# Reading the interface between a nanobody and a DUF4287 protein

The target, a DUF4287 domain-containing protein from Bacteroidota: MSFQAYLDNIEKNTGKSPADFVKLAEEKGFAEKGKIKPTVKATEITNWLKETFALGHGHAMAMYAYIKGKRE

The starting binder, a nanobody (VHH): QVQLVESGGGLVQAGGSLRLSCAASGRTSSIISVGWFRQAPGKERDIVAAINWNGGNTYYADSVKGRFTISRDNAKNTVYLQMNSLKPEDTAVYYCNAKYWDDSRGRLLESWGQGTQVTVSS

The two are predicted to dock like this:
């Protein structure tokens, strides 16, 4: 499944865009001004995504990459 | 603003089945996901399963994969946990949890139910 296909699927299933997830990560305290804080581990974010939004592993990894700055 | 009421717990013999229900009320259109958690005596509360409110995608803890199924009845605003092939180690209080949007604050919030006891005898 492509990166964009993961993101499209997440939006379909949660009703939230990738930009919404960036905002959520900032509200959660994982990121600030579009950058993940240095003290936050990838597994903290991916576990949060899986448990909070019922994302699969591939979906969680794709959204993590997007929050980190990947766009393509 | 979202209220959750669990039901369907009880005593069952190993190998048996139970179906838990979590009825949601209040601002249910704001719900993003519903999950089941469980807490055994002396243990931490652990996730069991979760479902997207709109898309129906599911997550399962490894310990319950293949035995438990989470589902949603849109018409009843109710999430179910079908528990098959129950084992004594599944004994716990099971809690329903909803993650939802609070549009007035622009925040993700959560609500918990009161819990329902599941006891699996050997």
């Amino acid at each position: 499944m492509s990166f964009q296909a993961y993101l499209d699927n997440i939006e379909k299933n949660t009703g939230k865009s990738p930009a919404d997830f960036v905002k959520l990560a900032e509200e959660k305290g994982f990121a600030e001004k579009g950058k993940i804080k240095p003290t936050v581990k990838a597994t903290e974010i991916t576990n949060w995504l899986k448990e909070t939004f019922a994302l699969g592993h591939g979906h969680a990894m794709a959204m993590y990459a997007y929050i980190k700055g990947k766009r393509e | 603003q979202v209220q959750l009421v669990e039901s369907g717990g009880g005593l069952v013999q190993a190998g048996g089945s139970l179906r838990l229900s979590c009825a949601a009320s209040g601002r249910t259109s704001s719900i993003i996901s519903v999950g089941w958690f469980r807490q055994a005596p002396g243990k931490e509360r652990d996730i069991v399963a979760a479902i997207n409110w709109n898309g129906g995608n599911t997550y399962y803890a490894d310990s319950v994969k293949g035995r438990f199924t989470i589902s949603r009845d849109n018409a009843k605003n109710t999430v179910y946990l079908q528990m098959n092939s129950l084992k004594p180690e599944d004994t716990a209080v099971y809690y329903c949890n909803a993650k939802y949007w609070d549009d007035s604050r622009g925040r993700l919030l959560e609500s918990w139910g009161q819990g329902t006891q599941v006891t699996v005898s050997s």

Residues are numbered sequentially along each chain, with no antibody numbering scheme. All structures and binding effects here are model predictions, and experiments might show something different.

The site centres on target residues 50 to 54, where a helix gives way to a loop. Binder Ile32 and Ser33 in CDR1 meet target Phe53 and Thr52, while framework Ile47 rests against target Glu51. CDR2 sets Ala50, Asn52, Gly55 and Tyr59 against a surface formed by target Asn13, Lys50, Phe53 and Ala54. From CDR3, Lys99 contacts target Thr52, and Trp101 reaches target Lys16 and Leu24.

Each design is made from the best one so far, the baseline, and compared with it.

## Design 1: N54Y

After the N54Y mutation, does predicted binding go down?

Result: Yes, it goes down. Binder Asn54 in CDR2 only grazes target Asn13, and with tyrosine there the nanobody has no reliable placement. An aromatic ring may be too bulky for this polar edge of the site. Asn54 stays.

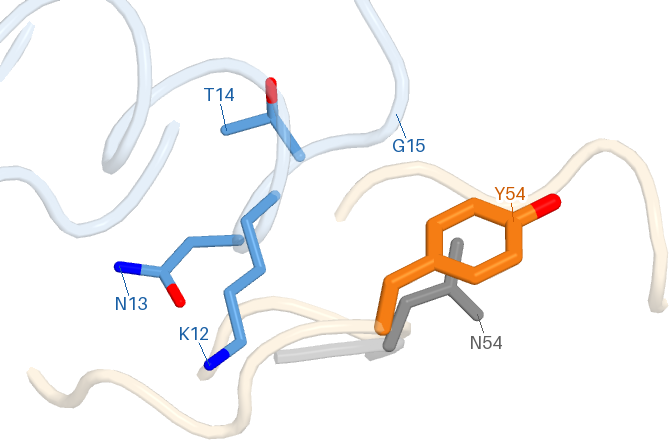
N54Y near target Asn13 and Thr14, with the old side chain in gray, the new one in orange and target residues in blue. Dashes in these pictures mark polar contacts in a single prediction; some don't hold up in repeat predictions, and the text doesn't count them.

## Design 2: K99G

Does K99G leave the computed affinity intact?

Result: No, it drops sharply. Binder Lys99 in CDR3 lies against target Thr52, and the glycine variant finds no convincing fit. Glycine removes the entire side chain and frees the backbone, so it probably costs both a contact and some loop support.

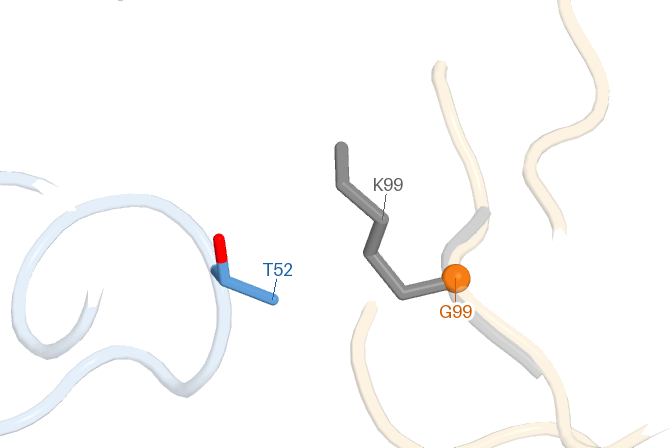
K99G laid onto the baseline pose beside target Thr52.

## Design 3: N52V

Is the N52V variant predicted to bind more strongly than the baseline?

Result: No, far more weakly. Binder Asn52 in CDR2 touches target Asn13 and hydrogen-bonds to the backbone of target Phe53. With valine, the binding mode becomes uncertain. This short, branched side chain cannot make that hydrogen bond and may offer too little in exchange.

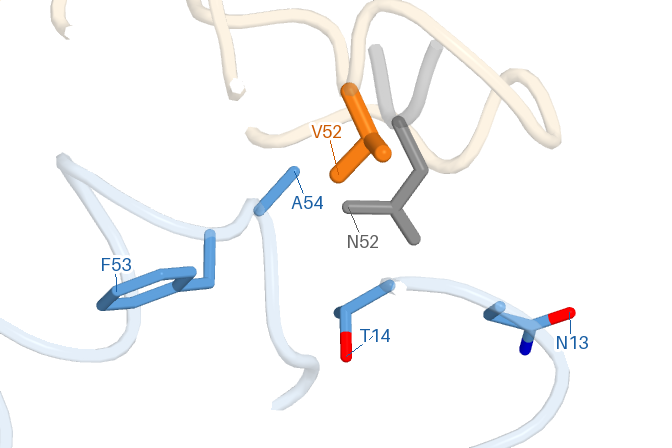
N52V among target Asn13, Thr14, Phe53 and Ala54.

## Design 4: N52L

With N52L, does modelled binding fall?

Result: No, it rises. Leucine also gives up the hydrogen bond, but it nestles against target Thr14 and Phe53, and binder Phe37 in the framework gains contact with target Glu51. Leucine branches one carbon farther out than valine, which plausibly lets it make enough nonpolar contact to repay the loss. This design becomes the baseline.

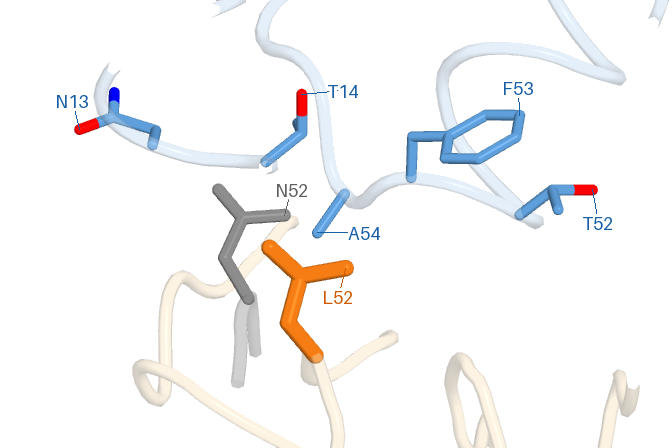
N52L with target Asn13, Thr14, Thr52, Phe53 and Ala54.

## Design 5: L108I

Does the expected affinity survive L108I?

Result: Yes, and it increases greatly. Binder Leu108 in CDR3 merely brushes target Trp48, Thr52 and Phe53, whereas isoleucine sits firmly against target Leu24, Thr52 and Phe53. The two residues are isomers, so the gain probably comes from shape: branching next to the backbone seems to suit this largely hydrophobic patch between helices. Ile108 joins Leu52 in the baseline.

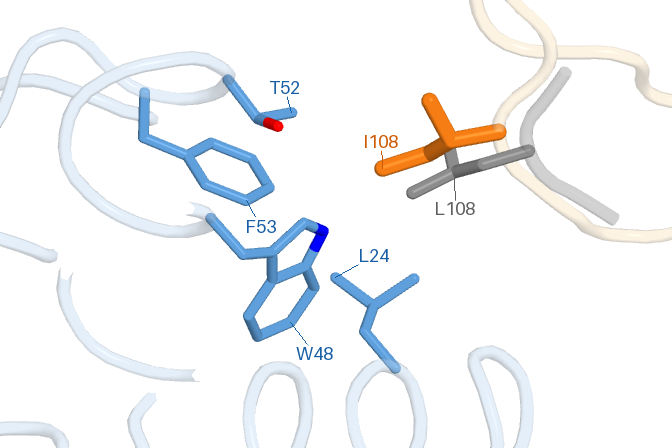
L108I facing target Leu24, Trp48, Thr52 and Phe53.

## Design 6: N54G/I108L

Is N54G/I108L a stronger predicted binder than the baseline?

Result: No, it is much weaker. Binder position 54 goes from grazing target Asn13 to having no consistent contact. Leu108 loses isoleucine's packing against target Leu24, Thr52 and Phe53 and makes a backbone hydrogen bond to target Glu27 instead. Binder Asn57 gains a hydrogen bond to target Asn13, yet these polar contacts do not compensate.

Design 5 suggests that the return to leucine could explain the loss, leaving glycine's share unknown. Neither mutation is kept.

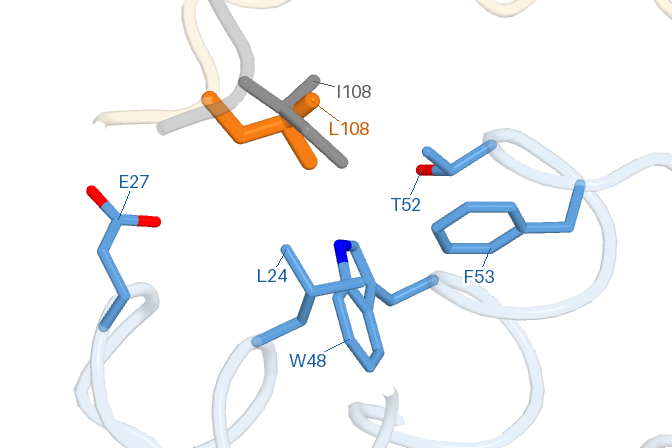
I108L with target Leu24, Glu27, Trp48, Thr52 and Phe53.

## Design 7: N57G/T58V

After the N57G/T58V mutations, does computed binding decline?

Result: No, it improves. In binder CDR2, Asn57 rests on target Asn13, while its glycine replacement just skims target Ala54. Position 58 hardly touches that alanine as either threonine or valine.

The gains lie nearby: binder Ala50 packs against target Ala54 and binder Leu52 against target Thr14, contacts seen earlier but missing from the baseline. The loop may be settling more closely, though neither mutation can be credited alone. Both enter the baseline.

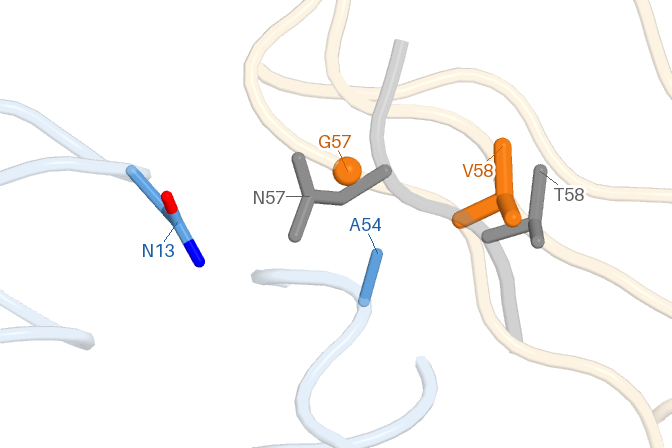
N57G/T58V near target Asn13 and Ala54.

## Design 8: Y59A

Does Y59A preserve the predicted affinity?

Result: No, it falls steeply. Binder Tyr59 in CDR2 lies across target Lys50 and Ala54, and the alanine variant cannot be placed with confidence. A flat ring can cover both a lysine's hydrocarbon stem and an alanine's methyl group, an area that the small replacement presumably cannot span.

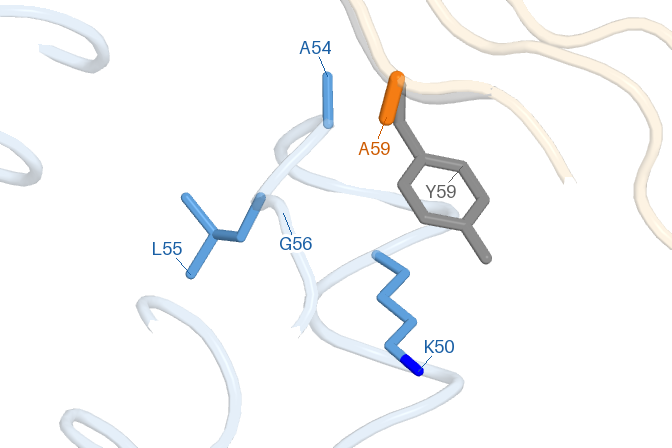
Y59A laid onto the baseline pose, with target Lys50, Ala54, Leu55 and Gly56.

## Design 9: I51W

Is the I51W variant expected to bind more tightly than the baseline?

Result: No, far less tightly. Binder Ile51 in CDR2 has only marginal contact with target Ala54, yet tryptophan leaves the complex without a dependable arrangement. That slight contact does not explain the loss. This position usually points into a nanobody's core, where a large ring could distort the loop.

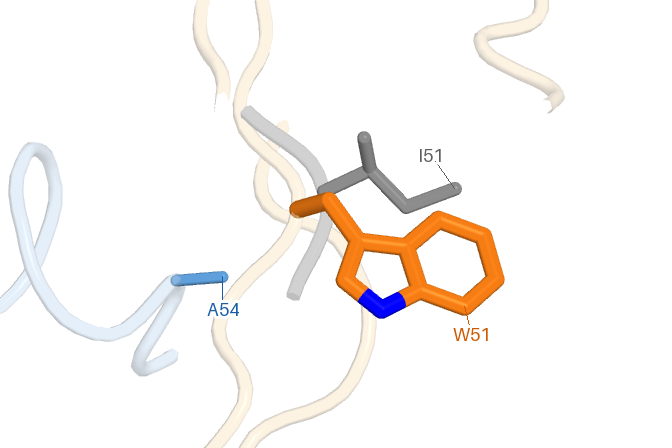
I51W laid onto the baseline pose near target Ala54.

## Design 10: G106L

Does modelled binding go down with G106L?

Result: Yes, by a wide margin. Binder Gly106 in CDR3 only just reaches target Glu27, and the leucine variant yields no trustworthy pose. With so little contact to lose, the cause may lie within the loop, since glycine allows backbone angles that other residues resist.

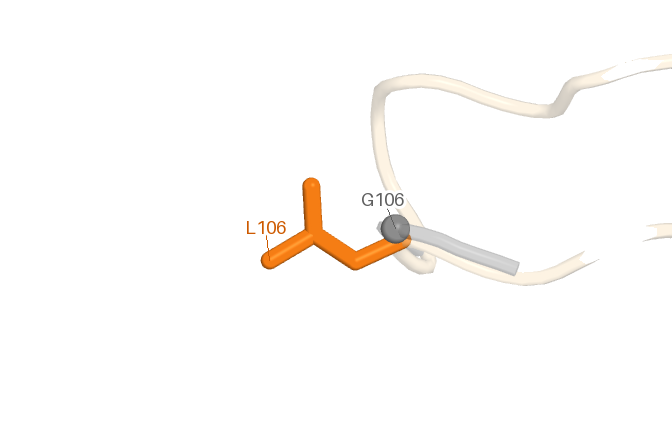
G106L laid onto the baseline pose, with no target residue close enough to be drawn.

## Design 11: L52T

Does L52T leave the expected affinity intact?

Result: No, it drops heavily. Binder Leu52 now packs against target Asn13, Thr14 and Phe53, while threonine only brushes target Asn13, Phe53 and Ala54. A new contact between binder Tyr59 and target Leu55 does not make up the difference. Threonine is shaped much like valine, so both results suggest that short side chains branching next to the backbone fit poorly here.

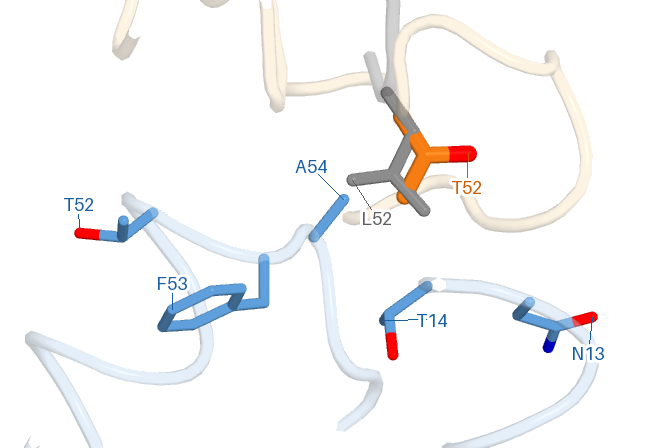
L52T among target Asn13, Thr14, Phe53 and Ala54.

## Design 12: N54L/G106I

Is N54L/G106I predicted to outbind the baseline?

Result: No, it is far weaker. In this baseline, binder Asn54 hydrogen-bonds to the backbone of target Asn13. Leucine's side chain cannot do that and makes only glancing contact. Binder Ile106 skims target Leu24 and Glu27, adding little to what glycine offers.

Elsewhere, binder Trp101 gains contact with target Lys16, but binder Leu52 loses its packing on target Thr14. Either mutation could be responsible for the decline, and both are dropped.

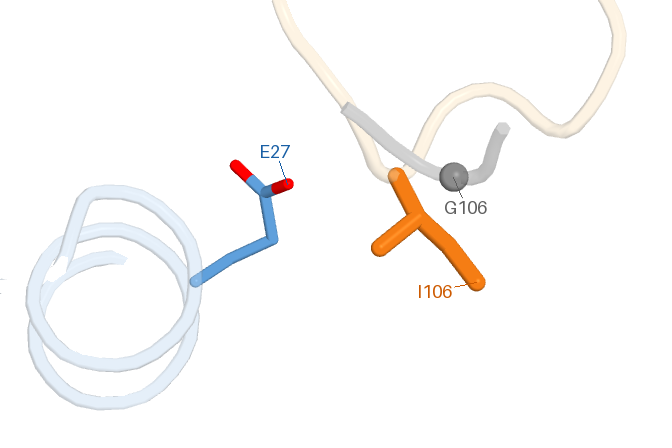
G106I beside target Glu27.

## Design 13: Y59L

After the Y59L mutation, is computed binding lower?

Result: Yes, much lower. Where binder Tyr59 covers target Lys50 and Ala54, leucine holds no lasting contact with the target. Taken with the alanine result, this suggests that hydrophobicity is not enough, and that the ring's reach and flat face matter.

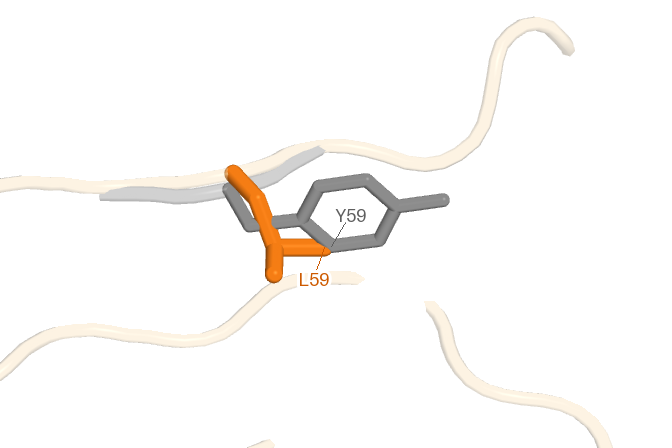
Y59L with the baseline binder laid onto the new pose and no target residue close enough to be drawn.

## Design 14: G106A

Does the predicted affinity hold up under G106A?

Result: No, it drops sharply. Adding a single methyl group to binder Gly106, at the fringe of target Glu27, leaves no clear binding mode. The contacts offer little explanation. Because alanine fares poorly just as leucine does, a need for glycine's backbone freedom, or for its complete lack of bulk, looks likely.

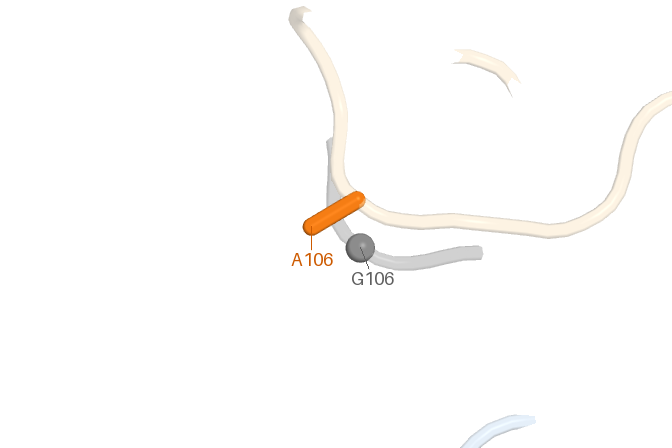
G106A laid onto the baseline pose, with no target residue near enough to be drawn.

## Design 15: K99R/I108V

Is K99R/I108V a stronger binder than the baseline in the model?

Result: No, far weaker. Binder Lys99 and Ile108 both lean on target Thr52, and Ile108 also meets target Leu24 and Phe53. With both replaced, the pose is uncertain. Arginine keeps the charge but has a broader tip, and valine keeps the branching but loses a carbon. Either could spoil a close fit, and this design cannot separate them.

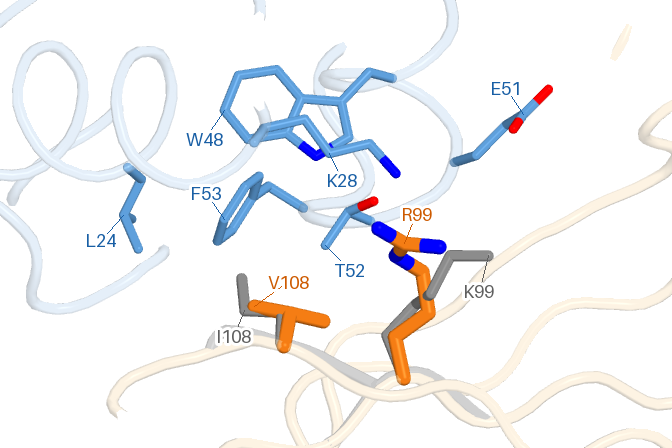
K99R/I108V laid onto the baseline pose, with target Leu24, Lys28, Trp48, Glu51, Thr52 and Phe53.

## Design 16: Y59P

With Y59P, does expected binding go down?

Result: Yes, steeply. The binder loses the aromatic ring that covers target Lys50 and Ala54, and no credible placement emerges. Proline may also disturb the backbone, but the alanine and leucine results suggest that losing the ring is enough.

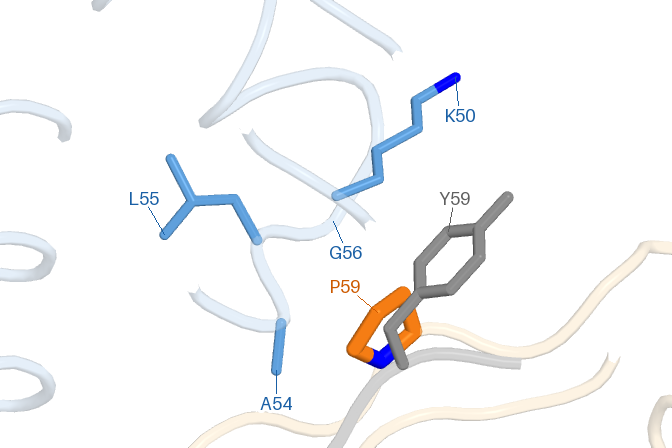
Y59P laid onto the baseline pose, with target Lys50, Ala54, Leu55 and Gly56.

## The best design

Design 7 is the best overall, carrying N52L/N57G/T58V/L108I. Its interface is modelled with confidence, and it is predicted to bind far better than the starting nanobody.

Its sequence: QVQLVESGGGLVQAGGSLRLSCAASGRTSSIISVGWFRQAPGKERDIVAAILWNGGGVYYADSVKGRFTISRDNAKNTVYLQMNSLKPEDTAVYYCNAKYWDDSRGRILESWGQGTQVTVSS

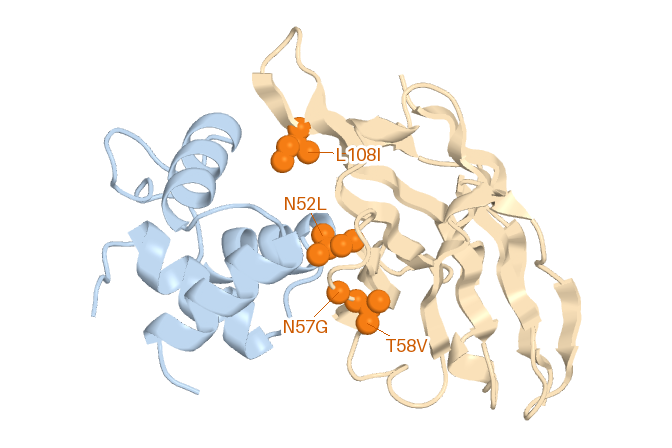
The final complex, with the target in pale blue, the binder in pale orange and the side chains that differ from the start as orange spheres.

## What this target wants from a binder

The predictions favor closely fitted packing around target residues 50 to 54. Binder position 108 prefers isoleucine against target Leu24, Thr52 and Phe53, and position 52 prefers leucine against target Asn13, Thr14 and Phe53. They also favor tyrosine at binder position 59, across target Lys50 and Ala54, and lysine at 99, against target Thr52.

Binder Ser33 and Asn54 add hydrogen bonds to the target backbone at Thr52 and Asn13. Binder Ile32, Phe37, Ile47 and Ala50 complete the packing, although alternatives to them are untested. Gly57 and Val58 are favored as a pair.

In the binder, the predictions argue against valine or threonine at 52, leucine at 108, removing the ring at 59 or the side chain at 99, and large aromatics at 51 or 54. They also favor leaving Gly106 alone, since even a residue that hardly meets the target may shape the loop that does.